Q: What surface of the DUF424 domain-containing protein does this 65-residue minibinder cover? These are the starting sequences.

Target: MWSLRCQTSNKTYLGNFMEVHIKIYETPGDVLIAVCDEDILGKKFFFNDVIFEVKESFYKGERKNLEEIKPILERATILNLVGVETVKKCIEWGFIKKNNVIKVGKTVHARRRNRLFLLIKT

Binder: DEEIKLQYIQNELEKVGGKTAVDVISLHKGKVKVFFDDKSVMIADADKDPKKAVEKIKKEILKKQ

Folding the sequences together gives this model.
């Protein structure tokens, strides 16, 4: 989210600023980008019988406004996303589809390979 | 339930041979691709039993040290 003048909506938690952590893992053959909503970093959620932890060692990266990360995410061959706001925006931007999203307690998680992988699935 | 299995495997691969799994994705034919914090990757067979899958992957990580 932007400065005070930016709006996500009329709501104040917007408020204006939705910050995320973004971390890039460049590996042979893949660029993995991990993004999580700022407010859930380090928290644990239940996914049936399994704990999903938003581990700082994996997700804690550079803090950025959510609106600013779109061009960075275009470089990813794999996206690993956690958080309601991050996932919502990535759906809006077309990086992930609704059916790629799983509920993890009170938050959501999505994983995604690049668009070439999707074409193979159709 | 595949996502639950993948998350379990990832959780169990913390600090194994000096590296930690940062993501695990499903491939065809029961295989998984594991991404590590040192930017290495591995493809391994994932048993239907996630505990056995973890043990196989741990052995493979330690063998390559």
């Amino acid at each position: 989210m932007w400065s005070l003048r930016c709006q996500t909506s009329n709501k104040t938690y917007l408020g204006n600023f939705m910050e995320v952590h973004i971390k890039i893992y460049e590996t042979p053959g893949d660029v993995l980008i991990a993004v999580c909503d700022e407010d859930i970093l380090g928290k644990k959620f239940f996914f049936n019988d399994v704990i999903f932890e938003v581990k700082e060692s994996f997700y804690k990266g550079e803090r950025k406004n959510l609106e600013e990360i779109k061009p960075i995410l275009e470089r990813a061959t794999i996206l690993n996303l956690v958080g309601v706001e991050t996932v919502k925006k990535c759906i809006e931007w077309g990086f992930i589809k609704k059916n790629n999203v799983i509920k993890v307690g009170k938050t959501v998680h999505a994983r995604r390979r690049n668009r070439l992988f999707l074409l193979i699935k159709t | 339930d595949e996502e639950i299995k993948l998350q379990y495997i990832q959780n169990e691969l913390e600090k194994v041979g000096g590296k930690t799994a940062v993501d695990v994705i499903s491939l065809h034919k029961g295989k998984v691709k594991v991404f590590f914090d040192d930017k290495s990757v591995m493809i391994a067979d994932a048993d239907k039993d996630p505990k056995k899958a973890v043990e196989k992957i741990k052995k493979e990580i330690l063998k390559k040290q």

A: It covers a surface made mostly of strands. The binder's first helix lies against target F47, V50 and F52, while its strands reach target Y25, T27, L32 and I78. Charged target residues, including D30, K55, R111 and R113, lie among these. All structures and outcomes here are computed, so experiments might show different effects on binding. Each step edits the parent, the best design so far, and is compared with it.

Q: The first step is D23L, in the binder's first strand. What does the aspartate do, and how does leucine compare?

A: D23 touches target L32, hydrogen-bonds to N80 and forms a salt bridge with R111. The variant is predicted to bind worse, so the parent stays. The model cannot place it reliably, perhaps because leucine can replace neither polar interaction.

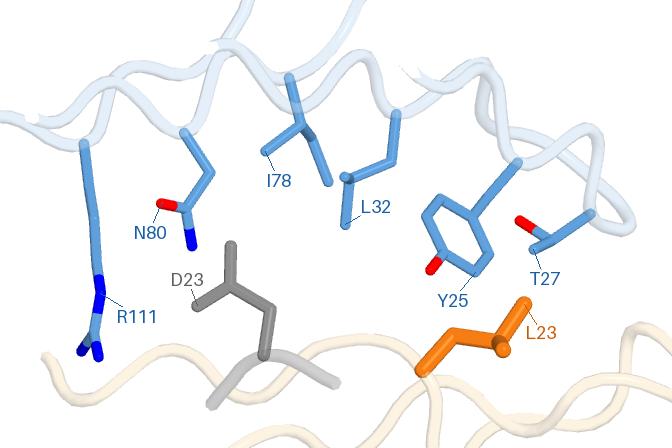
D23L is laid onto the earlier design's pose near target L32, N80 and R111, with the old side chain gray, the new one orange and target residues blue. In every panel, a dashed line is a polar contact in that particular model; some don't hold up in repeat predictions, and the text doesn't count them.

Q: What about D1S+V22Y+I25T?

A: Binder D1 has no lasting contact, while in the first strand V22 touches target Y25 and F58, and I25 touches I78 and R113. The predicted effect is strongly positive, and this becomes the parent. The pose shifts: S1 meets target F47 and I102, Y22 lies against T27 and L32 and hydrogen-bonds to T27, and T25 keeps only R113. Binder I4 gains target F52, I102 and V104, though a few other helix contacts go. Tyrosine's reach and hydroxyl may help, but this step cannot divide the credit.

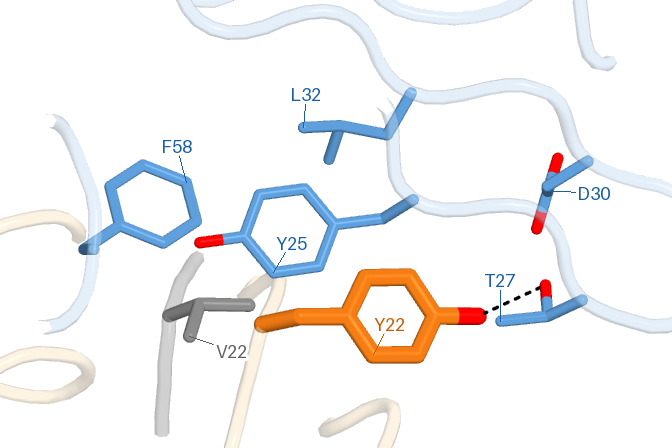
V22Y is shown with target Y25, T27, D30, L32 and F58.

Q: In the second strand, binder F35 now rests against target R115. What does F35H do?

A: It is predicted to be tolerated, with about no change, and is not carried forward. H35 has no steady partner, while binder T25 gains a hydrogen bond to target R113. The phenylalanine contact may be worth little, or the new bond may offset its loss.

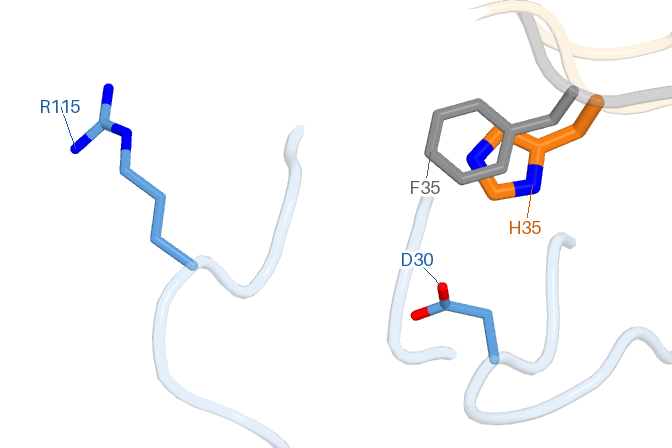
F35H is shown with target D30 and R115.

Q: How does E3K+K33L fare?

A: Binder E3, in the first helix, forms salt bridges with target R111 and R113; K33, in the second strand, has no regular partner. The pair is expected to reduce affinity and is dropped. K3 touches target I102, L33 touches L116, and binder V24 loses a backbone hydrogen bond to R113. Despite some new contacts nearby, a positive charge beside two arginines is a plausible cost, though neither edit is isolated.

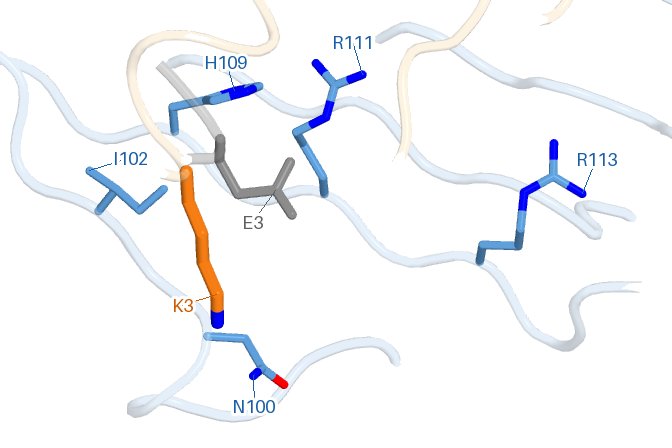
E3K is shown with target I102, R111 and R113.

Q: And E3Q+F35Y+K39R?

A: E3 has those same salt bridges, F35 touches target R115, and K39, in the third strand, touches target P28. By the model, this variant is less likely to bind, so the parent stands. Q3 hydrogen-bonds to the backbone of target N100 and R111, Y35 lies against R113, and R39 keeps P28. Binder V24 again loses its bond to R113. Both variants at position 3 give up the negative charge, which suggests it matters, but both carry other edits.

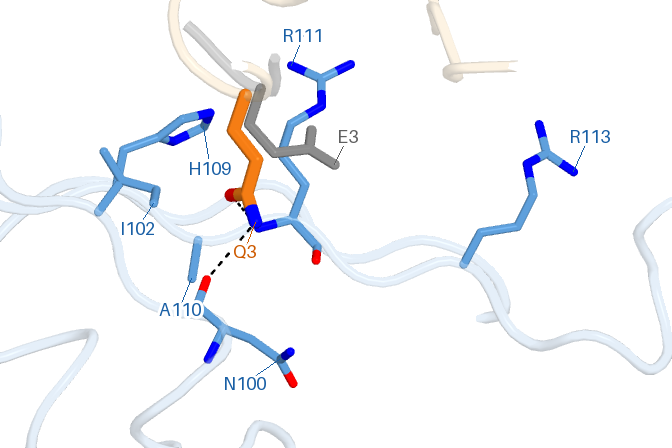
E3Q is shown with target N100, I102, R111 and R113.

Q: Binder D37 sits in a loop without steady target contact. What comes of D37E?

A: The edit is predicted to be advantageous and joins the parent. E37 just grazes target Y25, and binder E3 gains a backbone hydrogen bond to target R111. The extra methylene may give useful reach, although so light a contact hardly explains the gain.

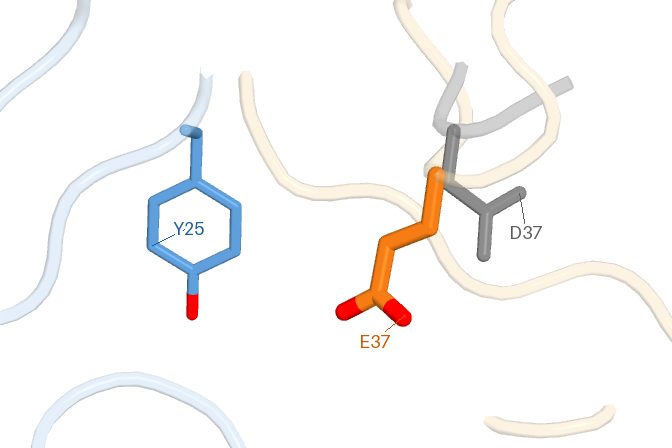
D37E is shown with target Y25.

Q: What happens with I4L, in the first helix?

A: Binder I4 nestles among target F47, V50, F52, I102, V104 and H109. Leucine is predicted to bind much worse, and isoleucine stays. L4 keeps all those neighbours except V50, so the contacts say little about the size of the drop. The two side chains branch at different carbons, and this hydrophobic patch may be particular about shape.

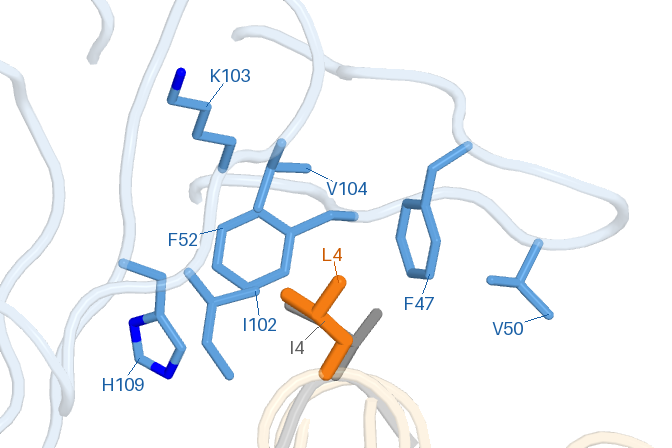
I4L is shown with target F47, V50, F52, I102, V104 and H109.

Q: One turn along that helix, what about Q7E?

A: Binder Q7 lies against target F52 and hydrogen-bonds to Y59, N80 and R111. The edit is predicted to be severely damaging and is discarded. No dependable pose emerges. Glutamate lacks the amide's ability to donate hydrogen bonds, and its charge may be costly to bury beside F52, even with an arginine near.

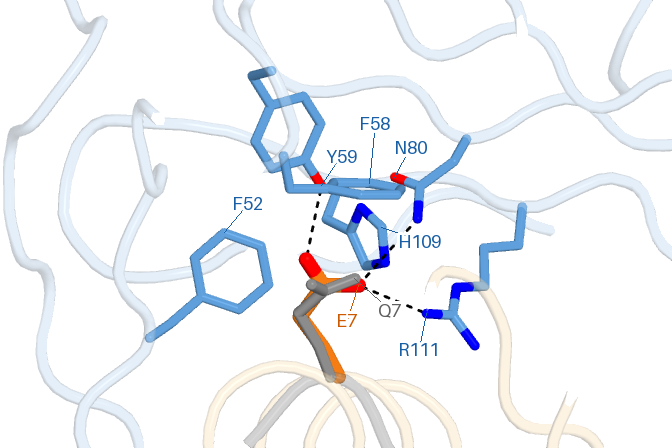
Q7E is shown with target F52, Y59, N80 and R111.

Q: The next step is L6H+K39G. Where does it lead?

A: Binder L6, in the first helix, only brushes target R111 and R113, and K39 has no stable contact in this parent. The pair is expected to enhance affinity, and both edits are kept. H6 rests against R111 and hydrogen-bonds to it, while G39 skims target P28. A few contacts go, including binder E3's backbone bond to R111. A polar ring may suit the arginine better than leucine does, but the glycine could also contribute.

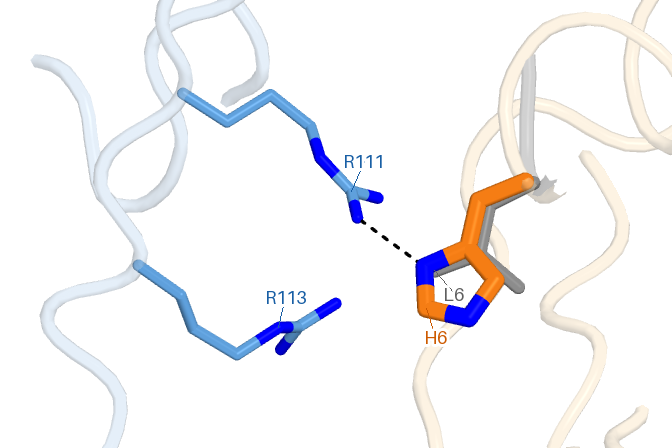
L6H is shown with target R111 and R113.

Q: Binder E37 now lies against target Y25. How does E37K compare?

A: The predicted effect is strongly negative, so E37 remains. The model finds no convincing placement for the variant. With glutamate favored over both aspartate and lysine, the position may want length and negative charge together, although no salt bridge accounts for that preference.

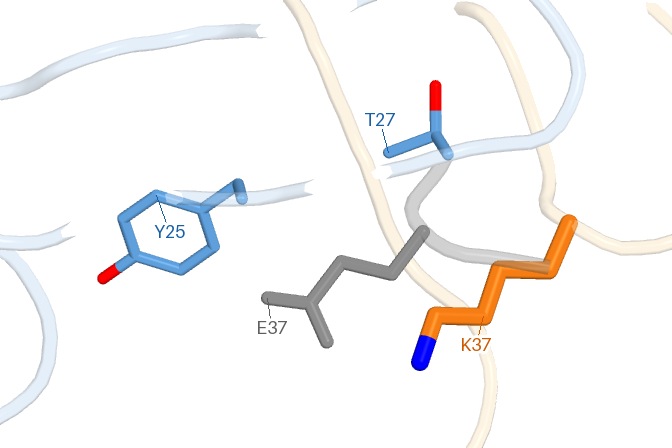
E37K is laid onto the earlier design's pose near target Y25 and T27.

Q: What about D49S, at a binder loop position with no lasting target contact?

A: This variant is predicted to bind better and becomes the parent. S49 makes no lasting contact either, and the only difference is that binder I4 loses target V104. The contacts do not explain the improvement.

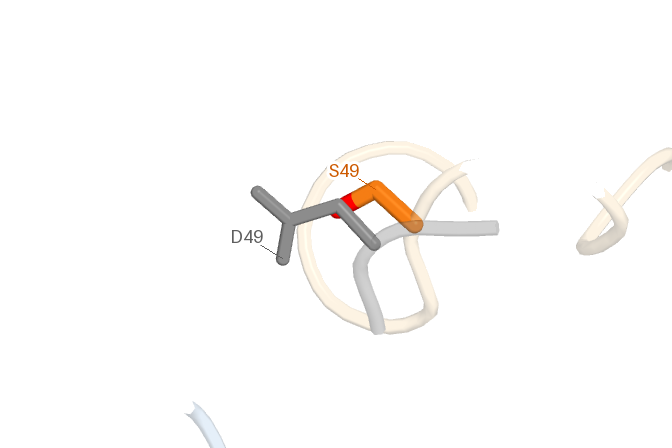
D49S is shown with no target residue close enough to draw.

Q: Back in the first strand, what does Y22N do?

A: Binder Y22 now hydrogen-bonds to target T27 and D30 and lies against both, as well as L32 and I78. The variant is far less likely to bind, by the model, and is set aside. Its position on the target is uncertain. Asparagine can form hydrogen bonds, but is probably too short to reach those partners or cover the hydrophobic pair.

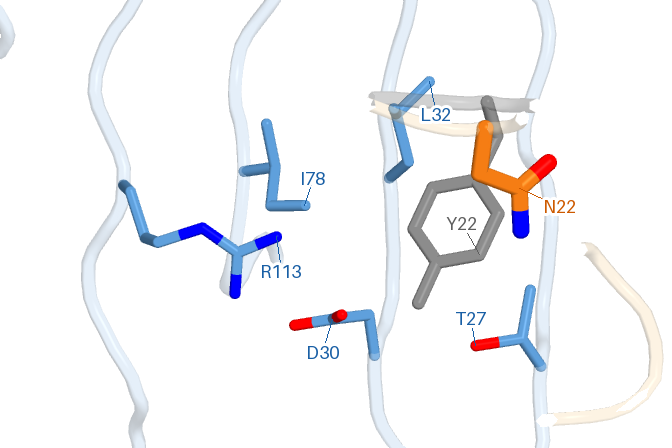
Y22N is laid onto the earlier design's pose near target T27, D30, L32 and I78.

Q: And N11H+E14D?

A: Binder N11, in the first helix, hydrogen-bonds to the backbone of target E53, touches K55 and makes a backbone hydrogen bond with it. E14, in the following loop, forms a salt bridge with K55 and a hydrogen bond to S57. Together the edits are expected to reduce affinity sharply, and neither is kept. H11 holds K55 but loses E53, D14 holds S57 but loses the salt bridge, and binder I4 leaves target F52. Aspartate may be too short, though histidine could share the blame.

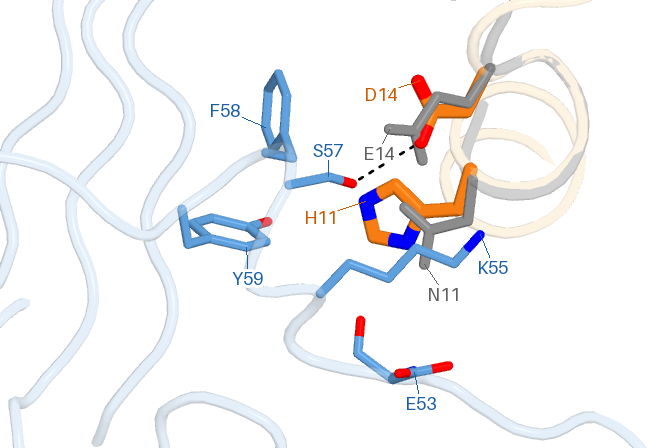
N11H+E14D is shown with target E53, K55 and S57.

Q: What does E14K do alone, given that glutamate's links to target K55 and S57?

A: It is predicted to be highly damaging, leaving the parent unchanged. K14 merely touches S57, with neither polar link surviving. Repulsion from target K55 is a likely cause.

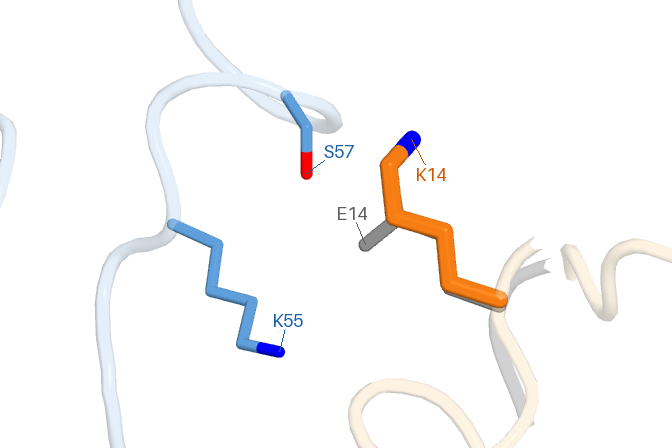
E14K is shown with target K55 and S57.

Q: How about E14R, replacing the same glutamate?

A: The predicted effect is negative, though milder than for lysine, and E14 stays. R14 hydrogen-bonds to the backbone of target S57 and rests against F58. These contacts may partly make up for the missing salt bridge.

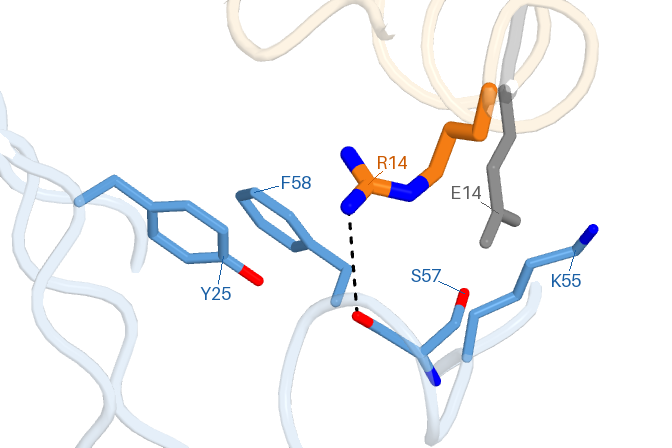
E14R is shown with target K55, S57 and F58.

Q: What is the outcome of D23L+K51F?

A: In this parent, binder D23 touches target I78 and forms salt bridges with R111 and R113. Binder K51, in the second helix, only grazes target D49. The pair is predicted to bind far worse and is dropped. The model settles on no pose, as with D23L alone earlier. Losing the aspartate may be enough to explain this, and the part played by K51F is unknown.

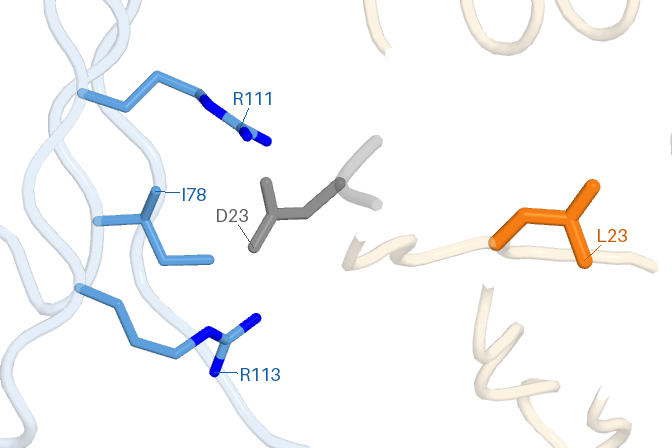
D23L is laid onto the earlier design's pose near target I78, R111 and R113.

Q: And D23A, at that same site by target I78 and the arginines?

A: Alanine is expected to reduce affinity greatly, so D23 is retained. The binder adopts a different pose, with A23 against target F58. Since small and large nonpolar replacements both fare poorly, the missing carboxylate is a likelier cause than crowding.

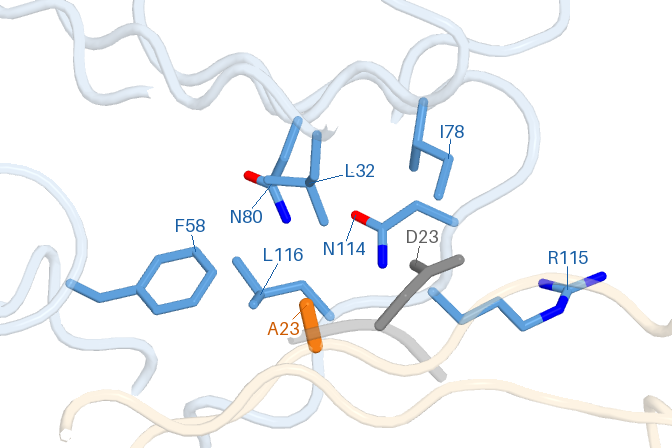
D23A is shown with target L32, F58, I78 and N80.

Q: Binder Y22 bonds to target T27 and D30 and covers L32 and I78. What does Y22F do?

A: By the model it is less likely to bind, and tyrosine stays. F22 still touches T27 and L32 but loses the hydrogen bonds and the contacts with D30 and I78. Binder H6 also loses target R111, though S1 and E3 gain contacts. The drop is smaller than with asparagine, suggesting that ring and hydroxyl each contribute.

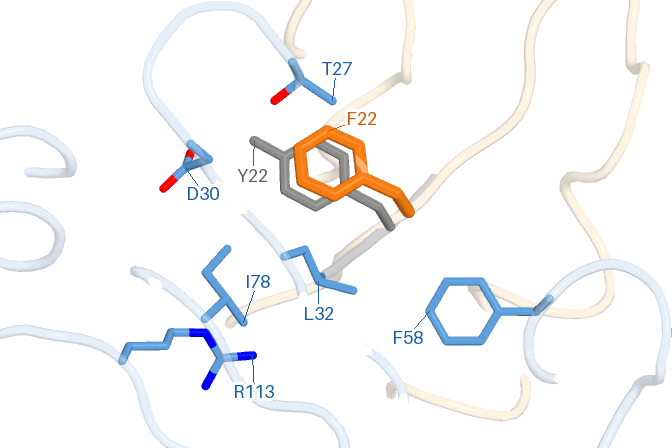
Y22F is shown with target T27, D30, L32 and I78.

Q: What about E14N+Y22I+D23N?

A: In the parent, E14 links to target K55 and S57, Y22 bonds to T27 and D30, and D23 pairs with R111 and R113. The combination is predicted to be very damaging and is not adopted. It yields no trustworthy pose. Removing the acidic charges and the tyrosine together probably strips away the polar anchors, though no single edit can be blamed.

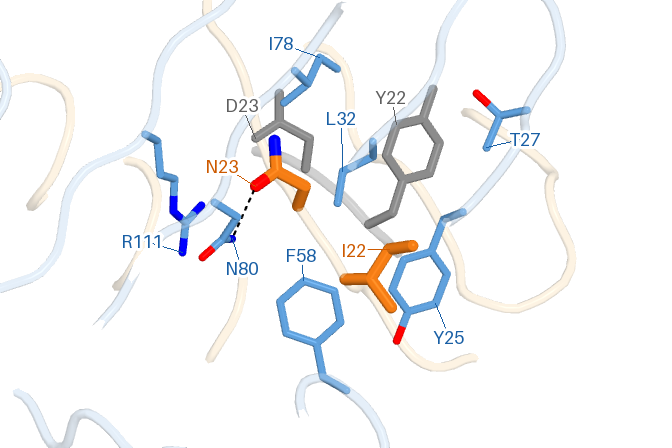
Y22I and D23N are shown with target T27, L32, I78, N80 and R111.

Q: Which design is best overall?

A: It is the parent carrying D1S+L6H+V22Y+I25T+D37E+K39G+D49S. It is predicted to bind far better than the start, and the model is confident in its interface.

Final binder: SEEIKHQYIQNELEKVGGKTAYDVTSLHKGKVKVFFEDGSVMIADADKSPKKAVEKIKKEILKKQ

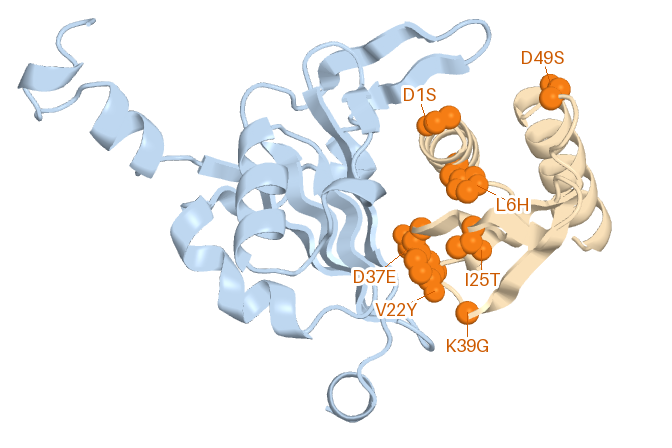
The whole final complex is shown with the target pale blue, the binder pale orange and side chains that differ from the start as orange spheres.

Q: What does this target want from a binder?

A: The predictions favor a closely fitted helix and strand with well-placed acidic groups. In the binder's first helix, they favor isoleucine at 4 against target F47, F52 and I102, and neutral glutamine at 7 beside F52 and N80. In its first strand, they favor tyrosine at 22, covering target L32 and I78 while bonding to T27 and D30, and aspartate at 23, facing R111 and R113. Glutamate is preferred at 14, for target K55 and S57.

Binder E3 and H6 by target R111, and N11 by the backbone of E53, also look useful, but the evidence comes only from combined edits. E37 and S49 are favored for reasons the contacts leave unclear, and position 35 tolerates histidine.

The predictions argue against positive charge at binder positions 14 and 37, and probably 3, against nonpolar residues at 23, and against losing the ring or hydroxyl at 22. Even I4L and Q7E, which look conservative, carry large predicted costs.